# Designing a nanobody against an ArsR-type protein

How can a binder grip a surface that is both oily and charged? Hydrocarbon side chains favor burial, while charged ones resist losing their water unless they find a partner. That is the problem posed by this site on an HTH arsR-type domain-containing protein from Bacillota. All structures and changes in binding described here are predicted, not measured.

Target: MLEGVKIEALSRLFKVFGEPTRIKILWALNVHELCVLDICEVLDMTKSAVSHQLSTLKEAKLVKSRREGKEVYYSLDDEHVKEIFETGIVHVSHRCREGEKE

Starting nanobody: QVQLVESGGGLVQPGGSLRLSCAASGITVRNKLVGWYRQAPGKQRELVARSLDELLPNYADSVKGRFTISRDNDKSTVYLQMNSLKPEDTAVYYCNIYEFYSGGRPSRDSWGQGTQVTVSS

The two are predicted to dock like this:
């Protein structure tokens, strides 16, 4: 029972990770805390598209937000999210180099 | 005091290559949005290439596959490798570094003075 709930939660987490646009947003937030307009500029996306993706990421607890004045800033939700993302990047970087040799 | 100094421009034949450099002082390039823009005579300044990191570069359609933006964080330097140059690439090329808002410090754009690239037979 408890193990099945963890399997479902982990599966859902990786399904949210597995979308290229969300990966790009997570990468940007891994570099720096950003507001919506900053993310639009970094990724060349519309404000509505970015806001939609951030809502999905926040619901999945992959990002968090804070208000400073009239602006809302986003960052990775916790250190575990950052570690998962960074580990994944390292892994695919090795795979890309090995794939080129093959 | 922030200074961006572009170099590496010049006269080159069509099909040739150039590598532009942008030396930054008073500012680092790590974790910042860096870019190259160009302005041809009588035209508006346009984006050429921009990146936050090596995996997130954006290029103008006209330069995709020919130009590559990169950076060296330790040397505080931004590069633009330009291959297969065309007469249409003739312009003044400008380096840009955008600093995000951080800890009460407002965001800021920094610009260089530009370097001329001329592609002519």
């Amino acid at each position: 029972m408890l193990e099945g709930v963890k399997i479902e939660a982990l599966s859902r987490l990786f399904k949210v990770f597995g979308e290229p646009t969300r990966i790009k947003i997570l990468w940007a937030l891994n570099v720096h805390e950003l507001c919506v307009l900053d993310i639009c500029e970094v990724l060349d996306m519309t404000k509505s598209a970015v806001s939609h993706q951030l809502s999905t990421l926040k619901e999945a607890k992959l990002v968090k937000s804070r208000r400073e004045g009239k602006e809302v800033y986003y960052s990775l939700d916790d250190e575990h999210v950052k570690e998962i993302f960074e580990t994944g990047i390292v892994h695919v970087s090795h795979r890309c180099r090995e794939g080129e040799k093959e | 005091q922030v200074q961006l100094v572009e170099s590496g421009g010049g006269l080159v034949q069509p099909g040739g290559s150039l590598r532009l450099s942008c030396a930054a002082s008073g500012i680092t390039v790590r974790n910042k949005l860096v870019g190259w823009y160009r302005q041809a005579p009588g035209k508006q300044r346009e984006l050429v290439a921009r990146s936050l990191d090596e995996l997130l570069p954006n290029y103008a359609d006209s330069v995709k596959g020919r130009f590559t933006i990169s950076r060296d964080n330790d040397k505080s330097t931004v590069y633009l490798q330009m291959n297969s140059l065309k007469p249409e690439d003739t312009a003044v090329y400008y380096c840009n570094i955008y600093e995000f808002y951080s800890g009460g410090r407002p965001s800021r754009d920094s610009w260089g003075q530009g370097t001329q690239v001329t592609v002519s037979s």

Numbering is sequential along each chain, without an antibody scheme. The target's helices present Trp27, Ala28, Val31, Val42 and Leu43 alongside Lys24 and the acids Asp38 and Glu41. The nanobody meets them with its loops CDR1, CDR2 and CDR3. Each trial modifies the reference, the best design so far, which is initially the starting nanobody.

1. Q: Should Arg50Tyr+Leu52Met, in CDR2, bind worse than the reference? A: Yes, far worse, by prediction. In the reference, binder Arg50 forms a salt bridge with target Glu41 and hydrogen-bonds to its backbone, while binder Leu52 rests on target Ala28, Val31 and Val42. The variant cannot be placed reliably. Tyrosine cannot supply the positive charge, but this trial does not separate the replacements.

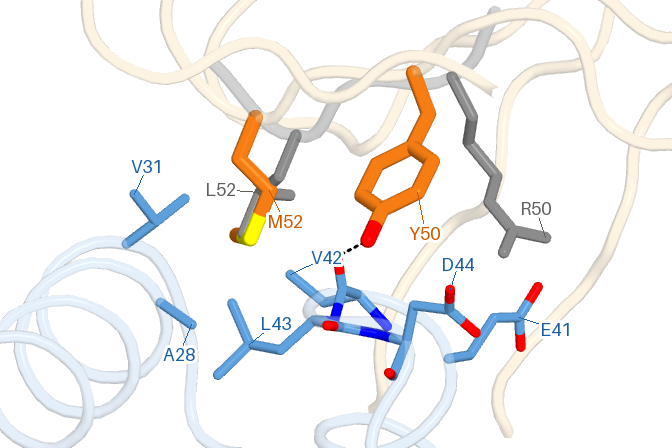
Arg50Tyr+Leu52Met near target Ala28, Val31, Glu41 and Val42, with old side chains gray, new ones orange and target residues blue. Dashes in these pictures mark polar contacts in a single prediction; a bond that most other predictions lack is treated as absent in the text.

2. Q: Is Asp53Tyr, in CDR2, a downgrade? A: Yes, a predicted downgrade. Binder Asp53 lies against target Trp27 and hydrogen-bonds to it, whereas tyrosine contacts target Val31 instead. Binder Leu56 also leaves target Ala28. New CDR3 contacts with the target's acids apparently do not compensate for losing a small acceptor beside the tryptophan.

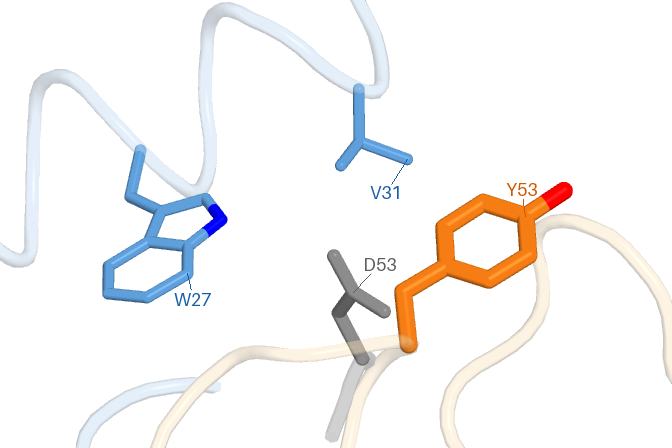
Asp53Tyr with target Trp27 and Val31.

3. Q: Is Phe100Ser+Tyr101Arg, in CDR3, a tighter or a looser binder? A: Much looser, as modelled. Binder Phe100 covers target His32, Leu34, Asp38 and Val42. Binder Tyr101 leans on the target's strand residues Glu68 and Tyr73, hydrogen-bonding to the glutamate. No dependable arrangement emerges for the variant. Losing both rings probably removes too much contact surface, though their shares are unknown.

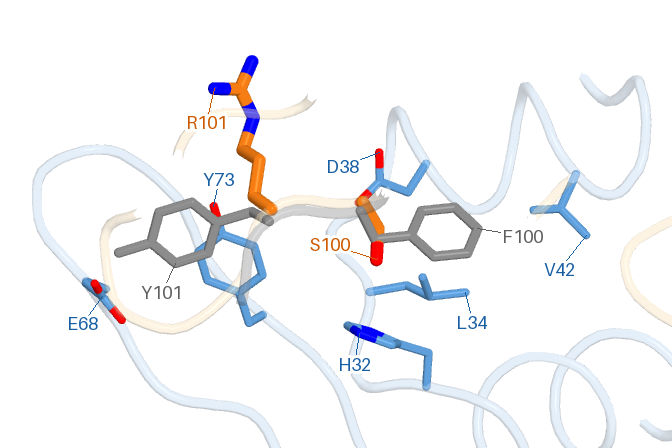
Phe100Ser+Tyr101Arg laid onto the earlier design's pose, with target His32, Leu34, Asp38, Val42, Glu68 and Tyr73.

4. Q: Does Asn31Ile+Ser102Ile leave affinity intact? A: No, predicted affinity drops sharply. Binder Asn31, in CDR1, touches target Val31, and binder Ser102, in CDR3, only grazes target His32. Isoleucine might seem a good neighbor for valine, yet the variant's position on the target is uncertain. These modest contacts do not explain so large a loss.

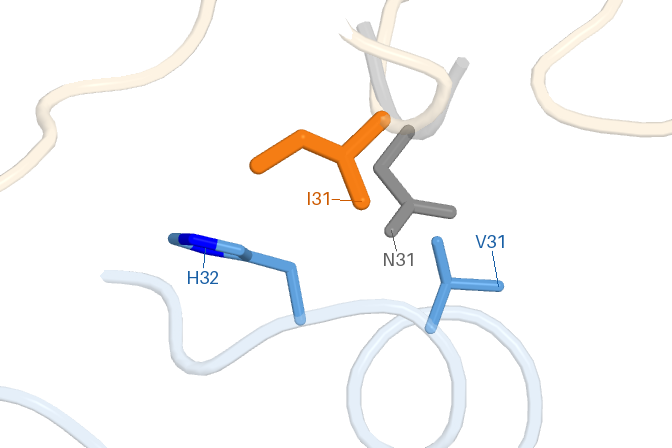
Asn31Ile with target Val31 and His32.

5. Q: Does Leu56Ala, in CDR2, gain or lose affinity? A: It is predicted to lose a great deal. Binder Leu56 nestles among target Lys24, Trp27, Ala28 and Leu43, and with alanine there is no trustworthy model of the complex. A methyl group presumably cannot fill this largely hydrophobic patch.

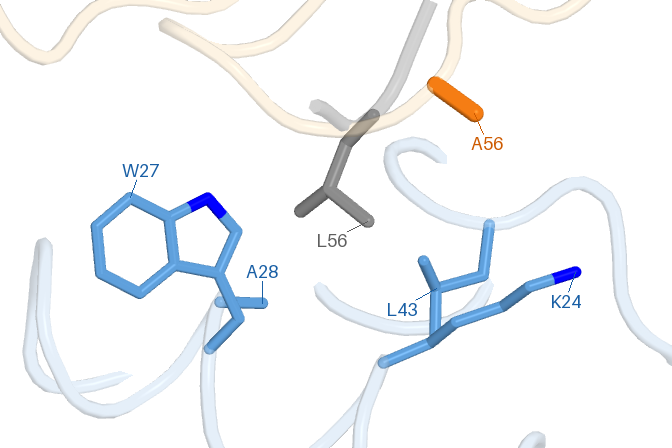
Leu56Ala with target Lys24, Trp27, Ala28 and Leu43.

6. Q: Should Leu56Met+Ser102Leu bind worse than the reference? A: Yes, it is expected to bind worse. Of the leucine's target partners, binder Met56 keeps only Trp27. Binder Leu102 merely brushes target Tyr73, and binder Tyr101 stops resting on target Glu68, despite new CDR3 contacts with the helical acids. Flexible methionine may fit less snugly than branched leucine, but either replacement could be responsible.

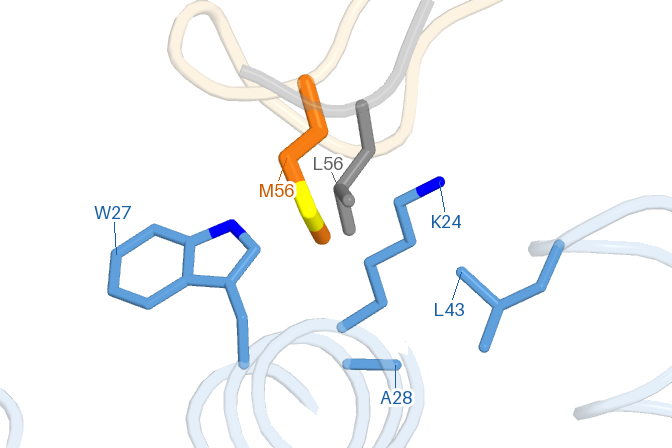
Leu56Met with target Lys24, Trp27, Ala28 and Leu43.

7. Q: Should we count Leu56Asn as a downgrade? A: Yes, the prediction is a downgrade. Binder Asn56 hardly reaches target Trp27 and gives up the rest of the patch, while binder Leu52 loses target Val42. Asparagine branches as leucine does, but its polar amide seems a poor match for this surface.

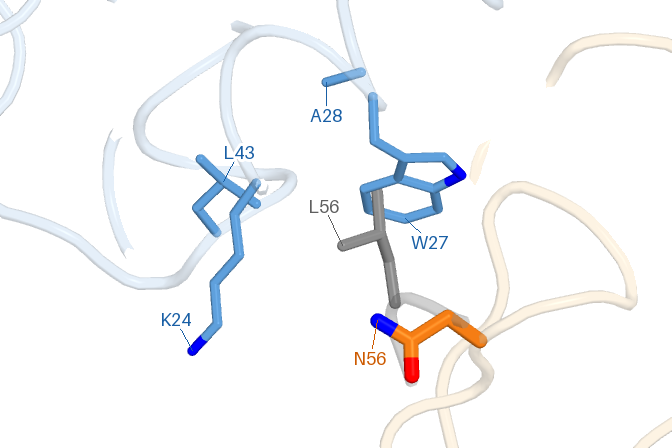
Leu56Asn with target Lys24, Trp27, Ala28 and Leu43.

8. Q: Does Leu52Gly, in CDR2, make binding tighter or looser? A: Looser, by prediction. Glycine keeps none of the leucine's hold on target Ala28, Val31 and Val42. The nanobody shifts: its Leu55 reaches target Val42, but its Asn31 leaves target Val31 and its Asp53 leaves target Trp27. The side chain at 52 thus appears to help position its neighbors.

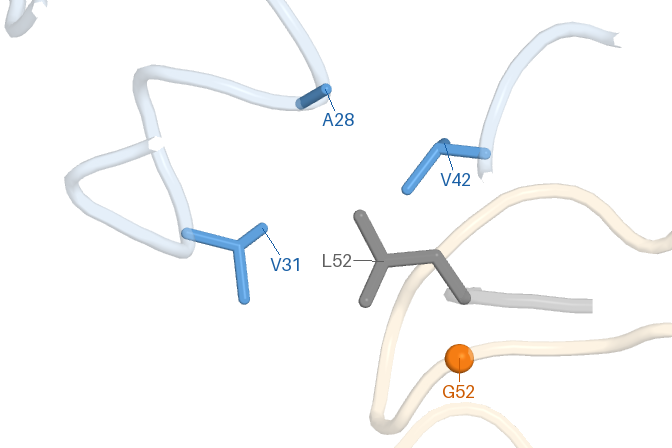
Leu52Gly with target Ala28, Val31 and Val42.

9. Q: Is affinity preserved by Leu56Gln+Phe100Val? A: No, computed affinity falls steeply. The binder's hydrophobic residue beside target Trp27 becomes polar, and its ring over target His32, Leu34, Asp38 and Val42 becomes a short branch. The complex cannot be modelled with confidence, plausibly because CDR2 and CDR3 are compromised together.

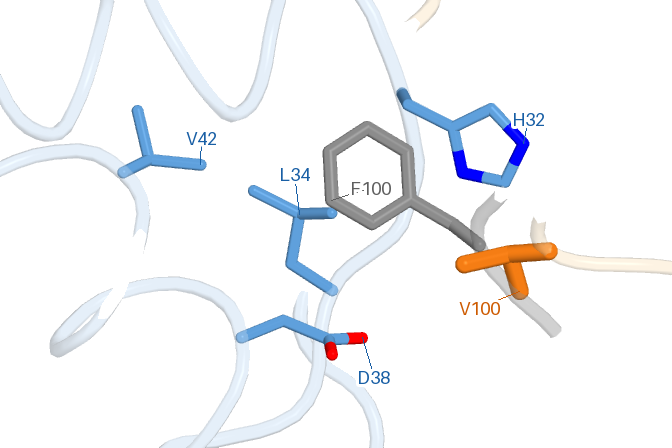
Phe100Val laid onto the earlier design's pose, with target His32, Leu34, Asp38 and Val42.

10. Q: Does Leu56Tyr gain or lose affinity? A: It loses predicted affinity. Binder Tyr56 contacts target Trp27 but misses Lys24, Ala28 and Leu43. Binder Leu52 trades target Val42 for Trp27, and binder Leu55 loses that tryptophan. The larger ring appears to rearrange the CDR2 contacts without filling the patch.

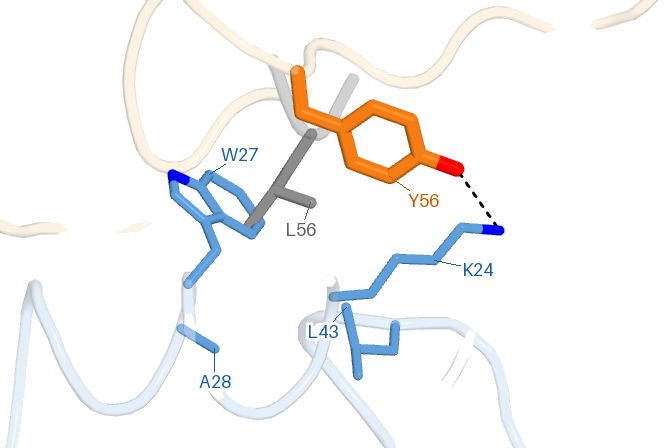
Leu56Tyr with target Lys24, Trp27, Ala28 and Leu43.

11. Q: Should Arg50Lys+Leu52Met bind worse than the reference? A: No, it is predicted to bind about equally, so the reference stays. Binder Lys50 keeps the hydrogen bond to the backbone of target Glu41, while its salt bridge goes to target Asp44. Binder Met52 retains the leucine's partners. The nanobody shifts, and added CDR3 contacts may offset its Leu56 leaving target Lys24, Trp27 and Ala28. Since methionine is tolerated here, Tyr50 is the likelier cause of the loss in trial 1.

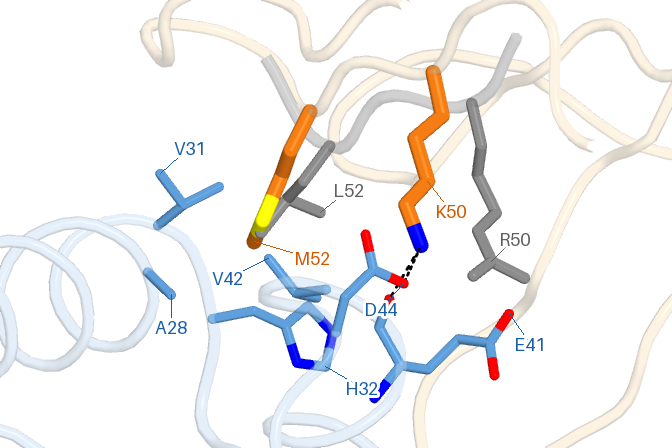
Arg50Lys+Leu52Met with target Ala28, Val31, Glu41, Val42 and Asp44.

12. Q: Is Leu52Pro a downgrade? A: Yes, a large predicted downgrade, with no reliable placement on the target. Proline lacks the reach that leucine and methionine have toward target Ala28, Val31 and Val42. It also constrains the backbone, which may distort CDR2 and explain why it fares worse than glycine.

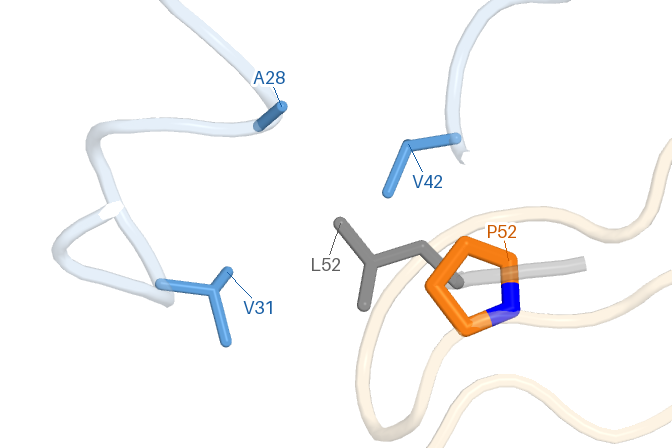
Leu52Pro with target Ala28, Val31 and Val42.

13. Q: Is Pro57Thr+Asp109Tyr a tighter or a looser binder? A: Tighter, by prediction, and it becomes the reference. Binder position 57, in CDR2, makes no lasting target contact before or after. In CDR3, Asp109 made none either, but Tyr109 lies against target Glu41 and hydrogen-bonds to it. Binder Tyr98 now rests on target Asp38 and Glu41, and binder Ser107 hydrogen-bonds to Asp38. Exchanging a negative charge for a hydrogen-bonding ring plausibly suits this acidic area, though neither replacement is tested alone.

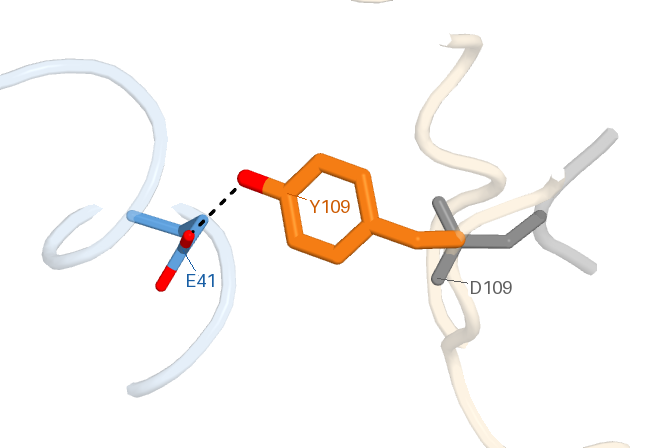
Asp109Tyr with target Glu41.

14. Q: Does Phe100Leu, in CDR3, leave the new reference's affinity intact? A: No, predicted affinity drops. Binder Leu100 still meets target His32, Leu34 and Asp38, but no longer Val42. The broad ring seems necessary to span the whole patch, consistent with the losses in variants carrying serine or valine here.

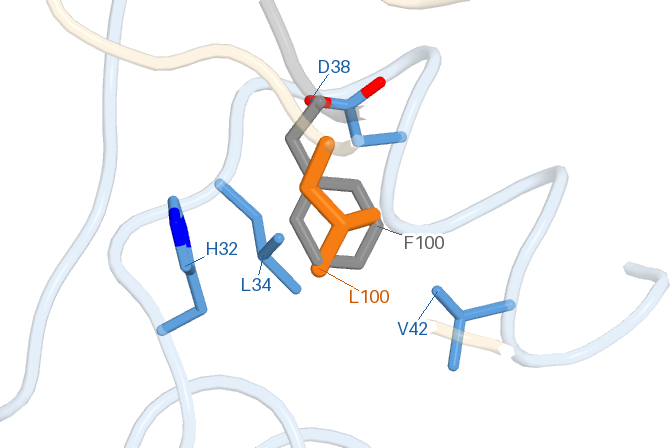
Phe100Leu with target His32, Leu34, Asp38 and Val42.

15. Q: Does Leu56Asp gain or lose affinity? A: It loses heavily in the prediction. Binder Asp56 abandons target Lys24, Trp27, Ala28 and Leu43 and only skims Val42. No salt bridge forms with the lysine, so the carboxylate probably has nothing to repay the cost of shedding water.

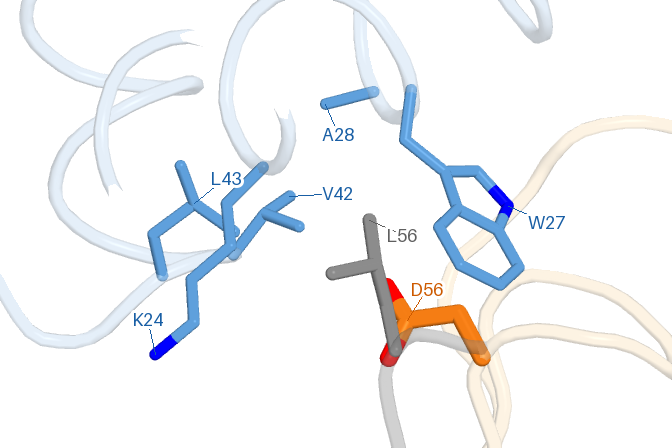
Leu56Asp with target Lys24, Trp27, Ala28, Val42 and Leu43.

16. Q: Should Leu56Gln alone bind worse than the reference? A: Yes, it is expected to bind worse. Binder Gln56 contacts target Lys24 and Trp27 and hydrogen-bonds to the lysine's backbone, but loses Ala28 and Leu43. That bond apparently cannot replace the hydrophobic fit. The loss is milder than in trial 9, suggesting that Val100 contributed there, although the references differ.

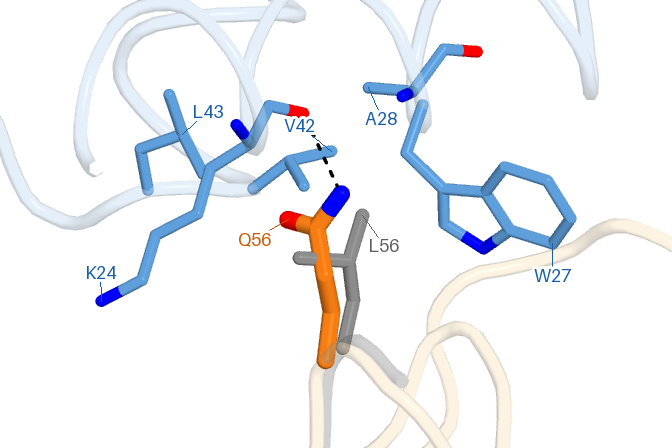
Leu56Gln with target Lys24, Trp27, Ala28, Val42 and Leu43.

17. Q: Is Tyr98Lys, in CDR3, a downgrade? A: No, it is a predicted upgrade and becomes the reference. Binder Tyr98 touched target Asp38 and Glu41, hydrogen-bonding to the former, whereas Lys98 forms salt bridges with both. Binder Ser107 loses its bond to Asp38, while binder Leu56 and Asn58 pick up target Val42. A flexible, positive side chain probably complements the paired acids better than a neutral ring.

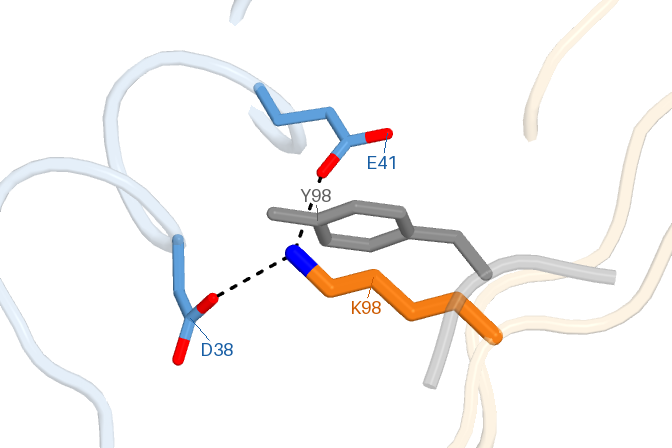
Tyr98Lys with target Asp38 and Glu41.

18. Q: Is Leu33His+Ser102Gln tighter or looser? A: Far looser, as computed. Binder His33, in CDR1, touches target Glu41 and Val42 just as leucine did, and binder Gln102, like serine, only grazes target His32. The contacts do not explain the loss, and neither replacement can be singled out.

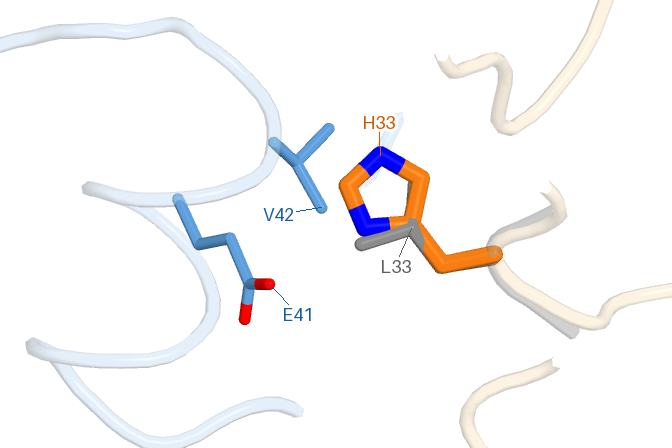
Leu33His with target Glu41 and Val42.

The best design overall comes from trial 17 and carries Pro57Thr+Tyr98Lys+Asp109Tyr. It is predicted to bind far better than the starting nanobody, and its interface is modelled with confidence.

Final nanobody: QVQLVESGGGLVQPGGSLRLSCAASGITVRNKLVGWYRQAPGKQRELVARSLDELLTNYADSVKGRFTISRDNDKSTVYLQMNSLKPEDTAVYYCNIKEFYSGGRPSRYSWGQGTQVTVSS

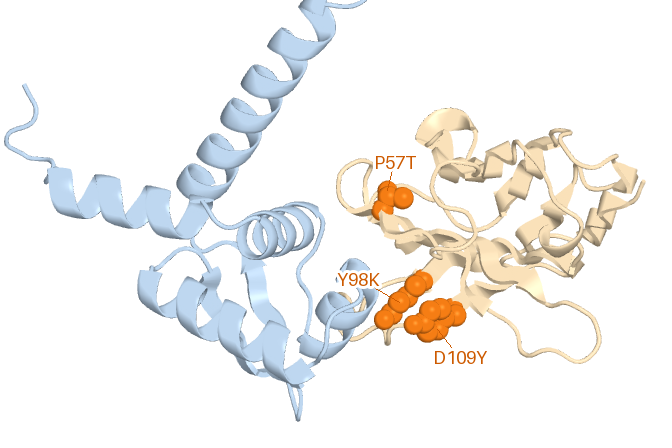
The whole final complex, with the target pale blue, the binder pale orange and side chains that differ from the start as orange spheres.

What, then, does this target want? On its hydrophobic helical surface, the predictions favor leucine at binder position 56, beside target Trp27 and Ala28; smaller, polar, charged and aromatic substitutes all fare worse. Binder position 52 suits leucine, or methionine in combination with Lys50, but not glycine or proline. Binder Asp53, hydrogen-bonded to target Trp27, is preferred to tyrosine. Binder position 100 favors phenylalanine, whose ring spans from target His32 to Val42.

At target Asp38 and Glu41, the predictions favor positive charges and hydrogen-bond donors from the binder: lysine at 98, arginine or possibly lysine at 50, and tyrosine at 109, tested only with Thr57. Binder Asn31, Leu33, Tyr101 and Ser102 are best retained, though the evidence comes only from paired replacements. Above all, the predictions favor matching the target's acids without shrinking the hydrophobic side chains that hold the surface beside them.